# Designing a minibinder against a Streptomyces ATP-binding protein

How does a small protein cover a surface that is greasy in some places and charged in others? The target, an ATP-binding protein from Streptomyces, offers a largely helical site where leucines and a glycine lie among arginines, glutamates and histidines. Covering nonpolar atoms is generally favorable, but taking water away from a polar group is costly unless it finds a new partner.

All structures and binding outcomes here are computed predictions, not measurements.

The target sequence: MATHTAPEIQEMGCHDARAEVRAVVEAACRLRSGQARRFREDALLVAGELTSNAILHGGGLTRFNARIEDGSLLVQVSDRSMTAPHLVRHDPGLPGGFGWMITQRLASHVSVDIQPDGKTVTAVLALP

The starting binder, a helical protein of 94 residues: SELERIIRLMRELVRVLEEFLREVRLSEDQREIVEGYIDEIEQTLADITDMSPETRAIEANRVFGNAGYVVRKVILPNSGEYARRVLELIRRYR

Structure prediction before any mutation:
């Protein structure tokens, strides 16, 4: 029984996180399809950015949660890094470096909780 | 179309990265970074046709910006050849 090379929950990828956000938004959003579609796109952009940062810069995605609270979608992503999110330096003339800015633009609130074993980033998106 | 171009570039990027993983020895941490990045690209590809043009541009920029990071962090230290191949895909995206 000890040969579990890694629990699948710790190897949760962007696909699982996007699917969870989509399900939560669809269950909670009773708006006309145009408003619901735009909000869903924004929520998926934010979820993708947060999970991408956890995987690429945070040492791995350790926890993901999406839920509706007080008229807002909360997306929470945990990783193993105690370093706050920041822009990654890129070669001149190459695309990139905008993801954290995009998250801050789309979310009404973003917070970072740093702990001894990593961090949790929470993005709050107001339902339309 | 621009969408078809972006999809072709992302798919070619995945193929190059998968080949890199097969041909080059990497530490566990380096392998996890590349595998996670491939997963990000695949998730974007799965959703990209349902995105608005504005959202497609943002997502494509994220993918190809992250490609630059992965080149610096993992690929270039382990293979100049694969680094050149990925950098060429980034240039073609621009």
């Amino acid at each position: 029984m000890a040969t579990h090379t890694a629990p699948e929950i710790q190897e949760m990828g962007c696909h699982d996180a996007r699917a969870e956000v989509r399900a939560v938004v669809e269950a909670a959003c009773r708006l006309r399809s145009g408003q619901a579609r735009r909000f869903r796109e924004d929520a998926l952009l934010v979820a993708g950015e947060l999970t991408s940062n956890a995987i690429l810069h945070g040492g791995g995605l350790t926890r993901f949660n999406a839920r509706i609270e007080d008229g807002s979608l909360l997306v929470q992503v945990s990783d193993r890094s105690m370093t706050a999110p920041h822009l990654v330096r890129h070669d001149p003339g190459l695309p990139g470096g905008f993801g954290w800015m995009i998250t801050q633009r789309l979310a009404s609130h973003v917070s970072v909780d740093i702990q001894p074993d990593g961090k949790t980033v929470t993005a709050v998106l107001a339902l339309p | 179309s621009e969408l078809e171009r972006i999809i072709r570039l992302m798919r070619e990027l995945v193929r190059v990265l998968e080949e890199f993983l097969r041909e080059v020895r990497l530490s566990e941490d380096q392998r996890e970074i590349v595998e996670g990045y491939i997963d990000e690209i695949e998730q974007t590809l799965a959703d990209i046709t349902d995105m608005s043009p504005e959202t497609r541009a943002i997502e494509a920029n994220r993918v190809f910006g992250n490609a630059g990071y992965v080149v610096r962090k993992v690929i270039l230290p382990n293979s100049g050849e694969y680094a050149r191949r990925v950098l060429e895909l980034i240039r073609r995206y621009r």

Each design is made from, and compared with, the parent sequence, meaning the best one so far.

1. Binder Asp47, in helix 2, forms salt bridges with target Arg18 and Arg22, while the binder's terminal Arg94 only grazes target Leu94. Does a design with Asp47→Glu and Arg94→Phe hold the target more tightly? Seemingly not; its predicted grip stays similar, and the parent sequence stands. Neither new residue makes a lasting contact, the binder shifts, and its Arg62 leaves target Glu49. The contacts do not explain why losing the salt bridges costs so little.

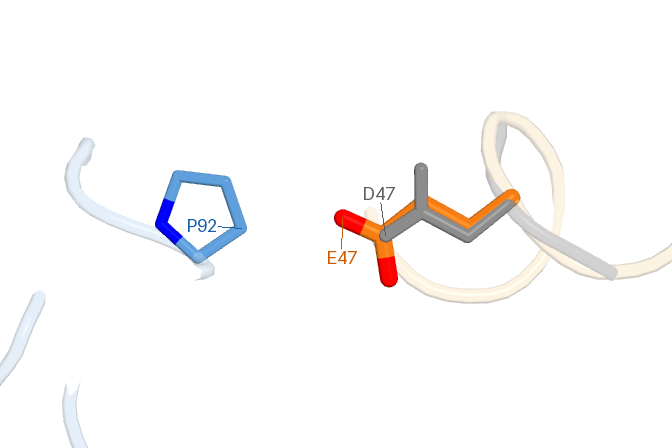
Asp47→Glu near target Pro92, with the old binder overlaid on the new pose, the old side chain gray, the new one orange and the target blue. In every panel, a dashed line is a polar contact in that particular model; the text counts only contacts that most of the models share.

2. Binder Tyr69, in helix 3, rests against target Leu56 and His57 and hydrogen-bonds to the Leu56 backbone. Is Tyr69→Gln, paired with Asp47→Glu, affinity-enhancing, affinity-reducing or affinity-neutral? Strongly affinity-reducing, by prediction, so both are dropped. The binder can no longer be placed reliably on the target. Since Glu47 is tolerated in the previous design, suspicion falls on the loss of the tyrosine, although the combination could be responsible.

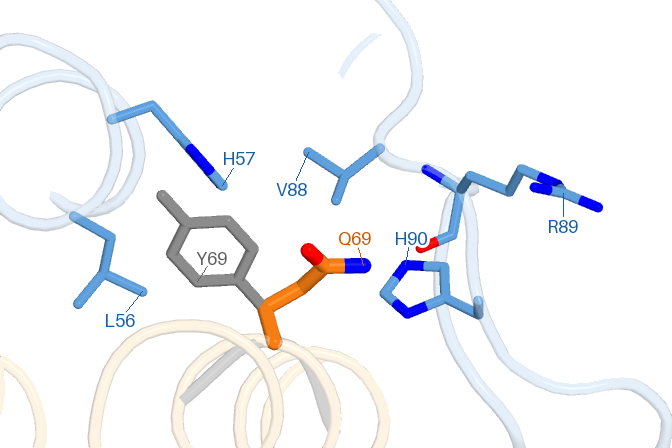
Tyr69→Gln, overlaid on the parent's pose, beside target Leu56, His57 and His90.

3. Binder Tyr93, in helix 4, has no consistent contact with the target. Is Tyr93→Met worth synthesizing if the goal is tighter binding? Probably not; predicted binding looks unchanged, and tyrosine stays. The binder moves somewhat, but methionine finds no partner either, which suggests that this position contributes little to the interface.

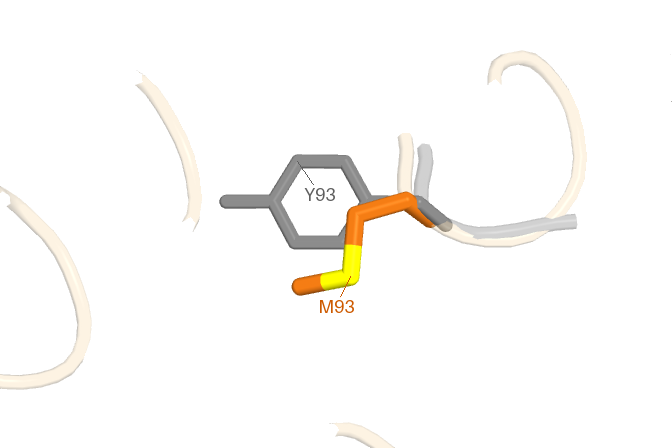
Tyr93→Met, with no target residue near enough to draw.

4. Binder Ser52, in the loop between helices 2 and 3, hydrogen-bonds to target Glu41 through both backbone and side chain. Ser52→Met: keep or toss? Either, since computed binding is about the same; the parent sequence retains serine. Methionine makes no persistent contact, and the binder shifts. The serine's bonds may be dispensable, though the contacts do not reveal what compensates for them.

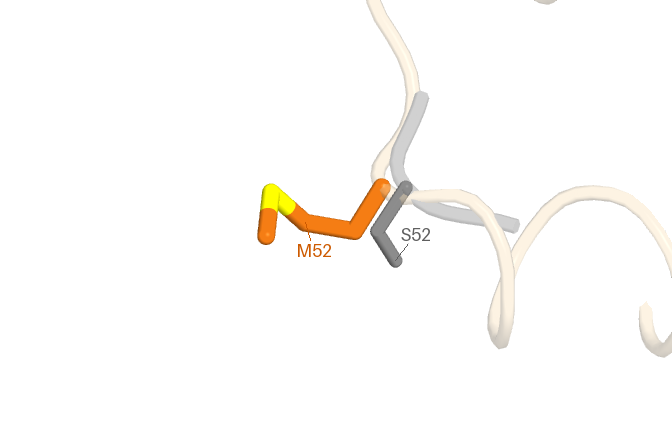
Binder Ser52→Met, with no target residue within drawing range.

5. Binder Tyr69 lies against target Leu56 and His57, whereas binder Ile90, in helix 4, has no regular partner. Do Tyr69→Val and Ile90→Trp together tighten the hold? Seemingly not; the modelled grip loosens, and neither is kept. Val69 touches only His57. Trp90 reaches target Leu94 and Pro95, and binder Lys73 picks up a hydrogen bond to the Leu56 backbone. A short valine plausibly gives up more than these additions repay, but the two substitutions cannot be judged separately.

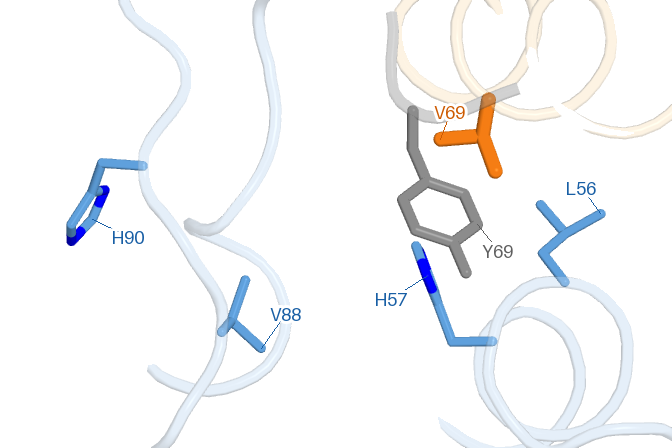
Tyr69→Val beside target Leu56, His57, Val88 and His90.

6. Binder Thr44, in helix 2, just brushes target Arg18. Would you class Thr44→Trp as enhancing, reducing or neutral for affinity? Neutral, as predicted here, and it is not carried forward. Tryptophan forms no stable contact, and the binder adopts a different pose. A large ring apparently brings no benefit unless it has a surface to settle against.

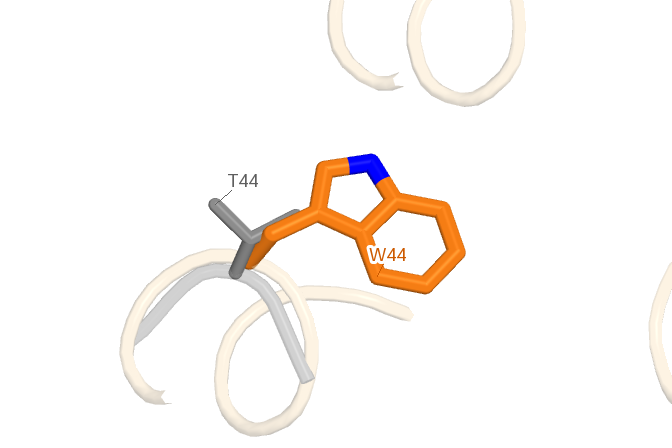
Thr44→Trp, with no target residue close enough to show.

7. Binder Asp39, in helix 2, skims target Cys14 and His15, and binder Gly65, in helix 3, scarcely meets target His90. Is a design with Asp39→Lys and Gly65→Asp worth making for tighter binding? Probably not; expected binding is much the same, so the parent sequence remains. Lys39 lies against His15 and hydrogen-bonds to it, while Asp65 only grazes target Gly96. The binder shifts and its Arg62 loses contact with target Glu49, so gains and losses may cancel.

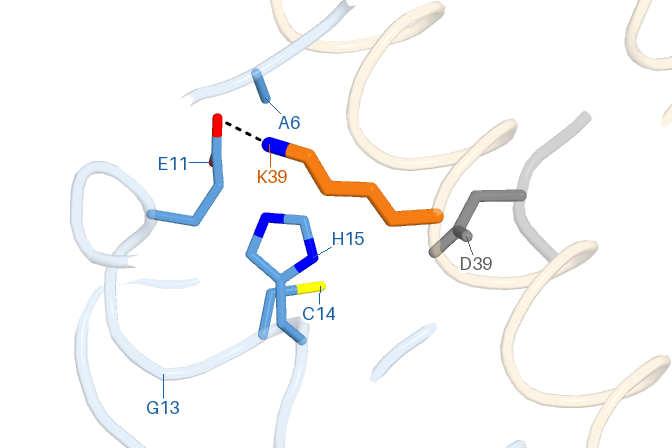
Asp39→Lys near target Gly13, Cys14 and His15.

8. Binder Arg62, in helix 3, lies across target Gly48 and Glu49, near the like charge of target Arg18. Farther along, binder Tyr69 covers target Leu56 and His57. Arg62→Thr with Tyr69→Leu: keep or toss? Toss; predicted binding is far worse. No dependable arrangement of the complex emerges. Shortening both side chains probably undermines the binding face of helix 3, but this design cannot apportion the blame.

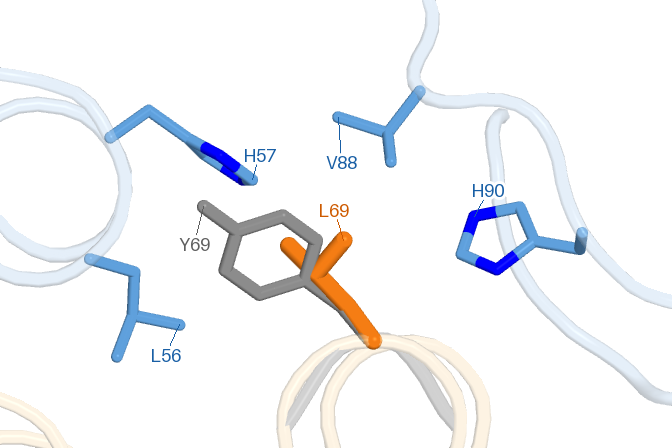
Tyr69→Leu, overlaid on the parent's pose, near target Leu56 and His57.

9. Binder Glu40, in helix 2, hydrogen-bonds to target Ser52. Does the Glu40→Phe design hold on more tightly? Seemingly yes; predicted binding improves, and this becomes the parent sequence. The ring nestles against target Cys14, Gly48 and Ser52. As the pose adjusts, binder Thr55 presses against target Glu41 and binder Arg62 bonds to the backbone of target Leu45. Glycine leaves a shallow hollow on a helix, and a flat nonpolar ring probably covers it better than a charged carboxylate does.

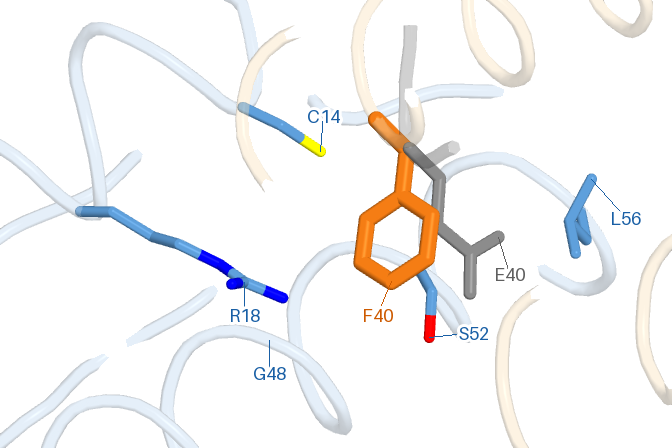
Glu40→Phe among target Cys14, Arg18, Gly48, Ser52 and Leu56.

10. In this parent sequence, binder Asn66 of helix 3 touches target Leu56 but lacks its earlier hydrogen bond to target Ser52. Is Asn66→Gln affinity-enhancing, affinity-reducing or affinity-neutral? Affinity-enhancing in the prediction, so it joins Phe40 in the parent sequence. Glutamine keeps the Leu56 contact and bonds to target Ser52. Its extra methylene likely gives the same amide group the reach it needs in the shifted pose.

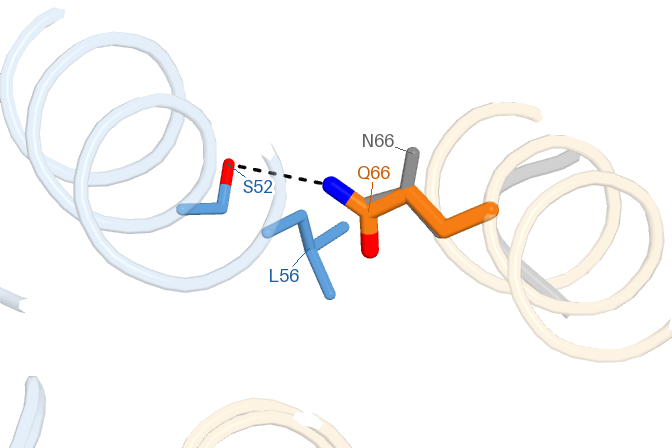
Asn66→Gln beside target Ser52 and Leu56.

11. Binder Phe40 now sits against target Gly48 and Ser52. Is Phe40→Trp worth synthesizing for a tighter complex? No, it is predicted to bind far worse, and phenylalanine stays. Tryptophan keeps those contacts and adds target Arg18, but binder Arg62 loses its contact with Gly48. The larger ring may crowd a patch that the two binder residues share, so touching more of the target need not mean fitting it better.

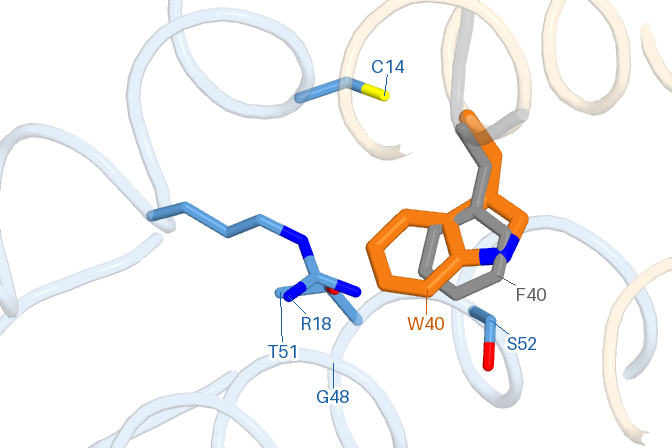
Phe40→Trp among target Cys14, Arg18, Gly48 and Ser52.

12. Binder Asn61, in helix 3, makes no sustained contact with the target. Asn61→Asp: keep or toss? Either; modelled binding is essentially unaffected, and the parent sequence is unchanged. Aspartate also lacks a partner. Elsewhere, binder Phe40 and Thr44 engage target Arg18, and binder Tyr69 meets target Phe98, without evident benefit. The new charge probably lies too far outside the interface to matter.

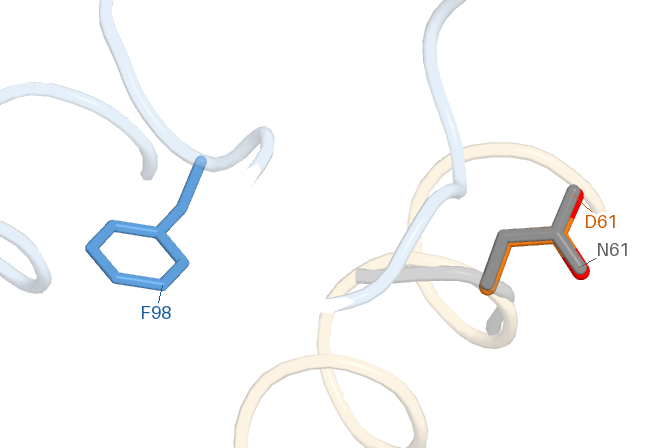
Asn61→Asp near target Phe98.

13. Binder Ile33, in helix 2, lightly touches target Ile55 and Leu56, while binder Ser52 hydrogen-bonds to target Glu41. Do Ile33→Lys and Ser52→Asn give a firmer hold? Seemingly not; the computed grip loosens, and both are discarded. Asn52 preserves the bonds to Glu41, and Lys33 leans on Leu56 and bonds to its backbone. These contacts do not account for the decline. Placing a charge beside nonpolar residues may be costly, but neither substitution is tested alone.

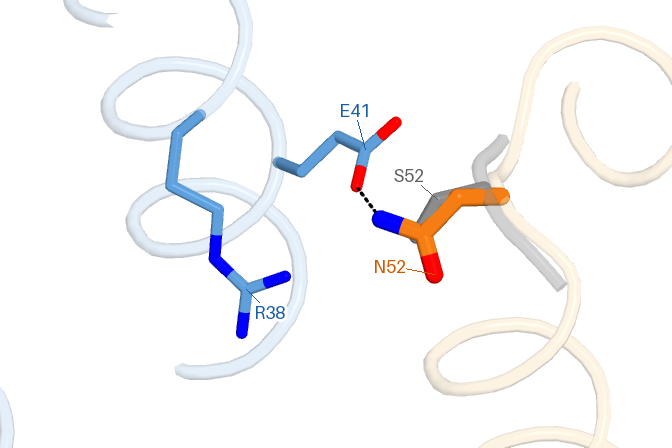
Binder Ser52→Asn beside target Arg38 and Glu41.

14. Binder Thr55, in helix 3, hydrogen-bonds to target Glu41 and fits against both it and target Leu45. Does Thr55→Tyr count as enhancing, reducing or neutral for affinity? Reducing, according to the prediction, so threonine remains. Tyrosine still touches both residues and reaches target Asp42, but its hydrogen bond moves from Glu41 to Asp42. The compact threonine may suit this close approach better, with its hydroxyl at a convenient distance from Glu41.

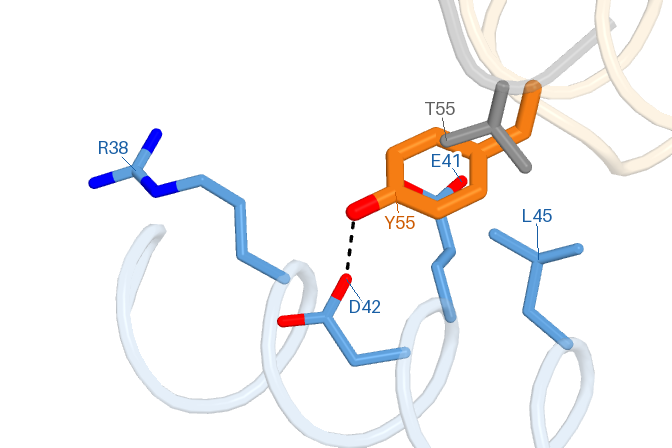
Thr55→Tyr among target Arg38, Glu41, Asp42 and Leu45.

15. Binder Arg62 covers target Gly48 and bonds to the backbone of target Leu45, while its positive charge sits close to that of target Arg18. Is Arg62→Gln worth making if tighter binding is the aim? No, it is expected to bind far worse, and arginine is retained. The binder has no trustworthy placement from which to read new contacts. Arginine's length and hydrogen bonding apparently outweigh any repulsion, which also fits the result for the design containing Thr62.

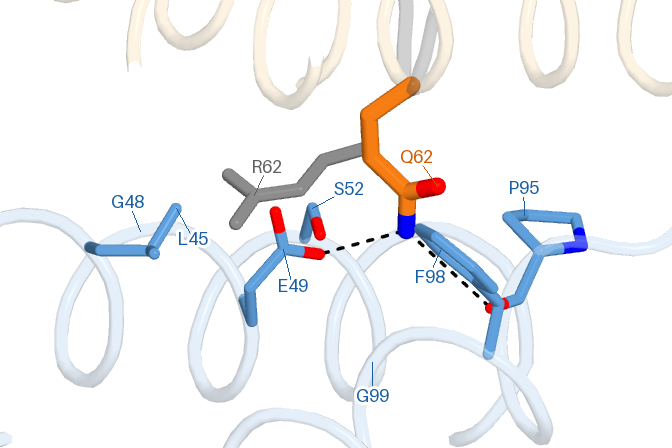
Arg62→Gln near target Leu45, Gly48, Glu49 and Ser52.

16. In binder helix 2, Glu32 hardly reaches target Gly59, and Gln43 hydrogen-bonds to the backbone of target His15. Glu32→Arg with Gln43→Gly: keep or toss? Keep; predicted binding improves, and both enter the parent sequence. Arg32 has no lasting contact, but the Gly43 backbone bonds to target Arg18. Binder Asp39 gains target Gly13 and the His15 backbone, and binder Asp47 gains target Leu44, although binder Phe40 leaves target Gly48. Glycine usually destabilizes a helix, yet here it may allow a closer approach. Neither substitution can be credited alone.

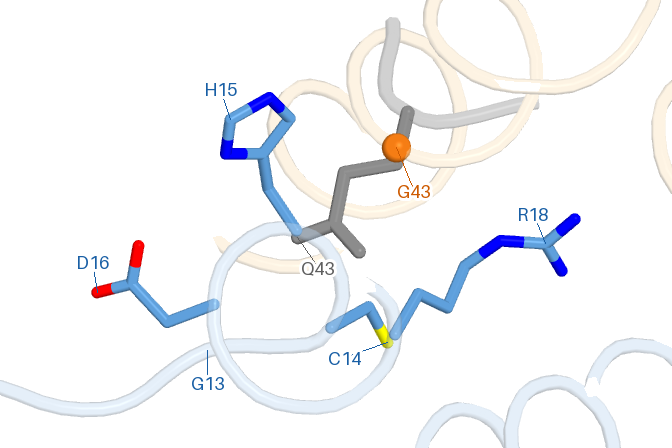
Gln43→Gly near target Gly13, Cys14, His15 and Arg18.

17. Binder Tyr69 rests on target Leu56 and His57, hydrogen-bonding to the backbone of the first and the side chain of the second. Does Tyr69→Met hold the target more tightly? Seemingly not; the predicted grip stays similar, and tyrosine is kept. Methionine touches both residues without the hydrogen bonds, and binder Phe40 regains target Gly48. Nonpolar reach may matter most here. That would fit the poorer designs containing polar glutamine or branched valine and leucine, though each also carries another substitution.

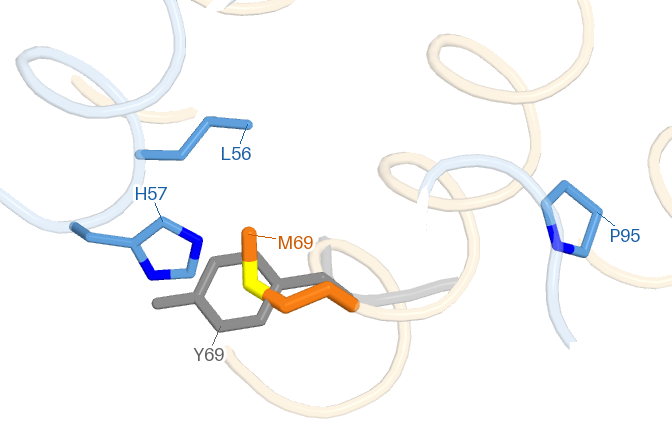
Tyr69→Met beside target Leu56, His57 and Pro95.

The best design overall is design 16, which carries Glu32→Arg, Glu40→Phe, Gln43→Gly and Asn66→Gln. It is predicted to bind far better than the starting binder, and its interface is modelled with confidence.

Its sequence: SELERIIRLMRELVRVLEEFLREVRLSEDQRRIVEGYIDFIEGTLADITDMSPETRAIEANRVFGQAGYVVRKVILPNSGEYARRVLELIRRYR

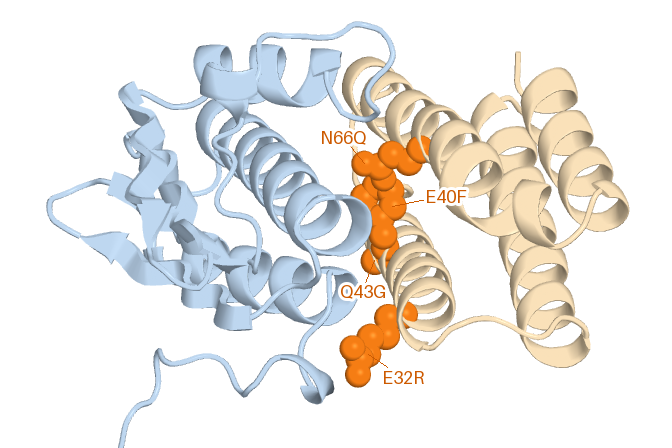
The whole final complex, with the target pale blue, the binder pale orange and the side chains that differ from the start as orange spheres.

What, then, does this target want from a binder? At the center of the site, the predictions favor a moderately sized aromatic ring at binder position 40, with phenylalanine against target Cys14 and Ser52. They favor arginine at binder position 62, which in the final complex spans target Leu45 and Gly48 and forms a salt bridge with target Glu49. Binder position 66 benefits from an amide long enough to reach target Ser52, and position 69 suits tyrosine or methionine lying over target Leu56 and His57.

Around that center, the favored design sets a small hydroxyl-bearing residue, binder Thr55, against target Glu41, and nonpolar binder Ile58 against target Leu45 and Ile102. Binder Asp47 and Glu59 supply negative charge to target Arg18, with Asp47 also reaching target Arg22, although these designs do not establish that the salt bridges are essential. Glycine at binder position 43 is favored in company with Arg32.

The predictions argue against enlarging binder position 40 to tryptophan or position 55 to tyrosine, and against shortening binder Arg62 merely because a like charge is nearby. Less certainly, they discourage glutamine or branched aliphatic side chains at position 69. Substitutions at binder positions 44, 61 and 93 bring no predicted gain, and a new contact is most promising when it leaves room for the useful ones around it.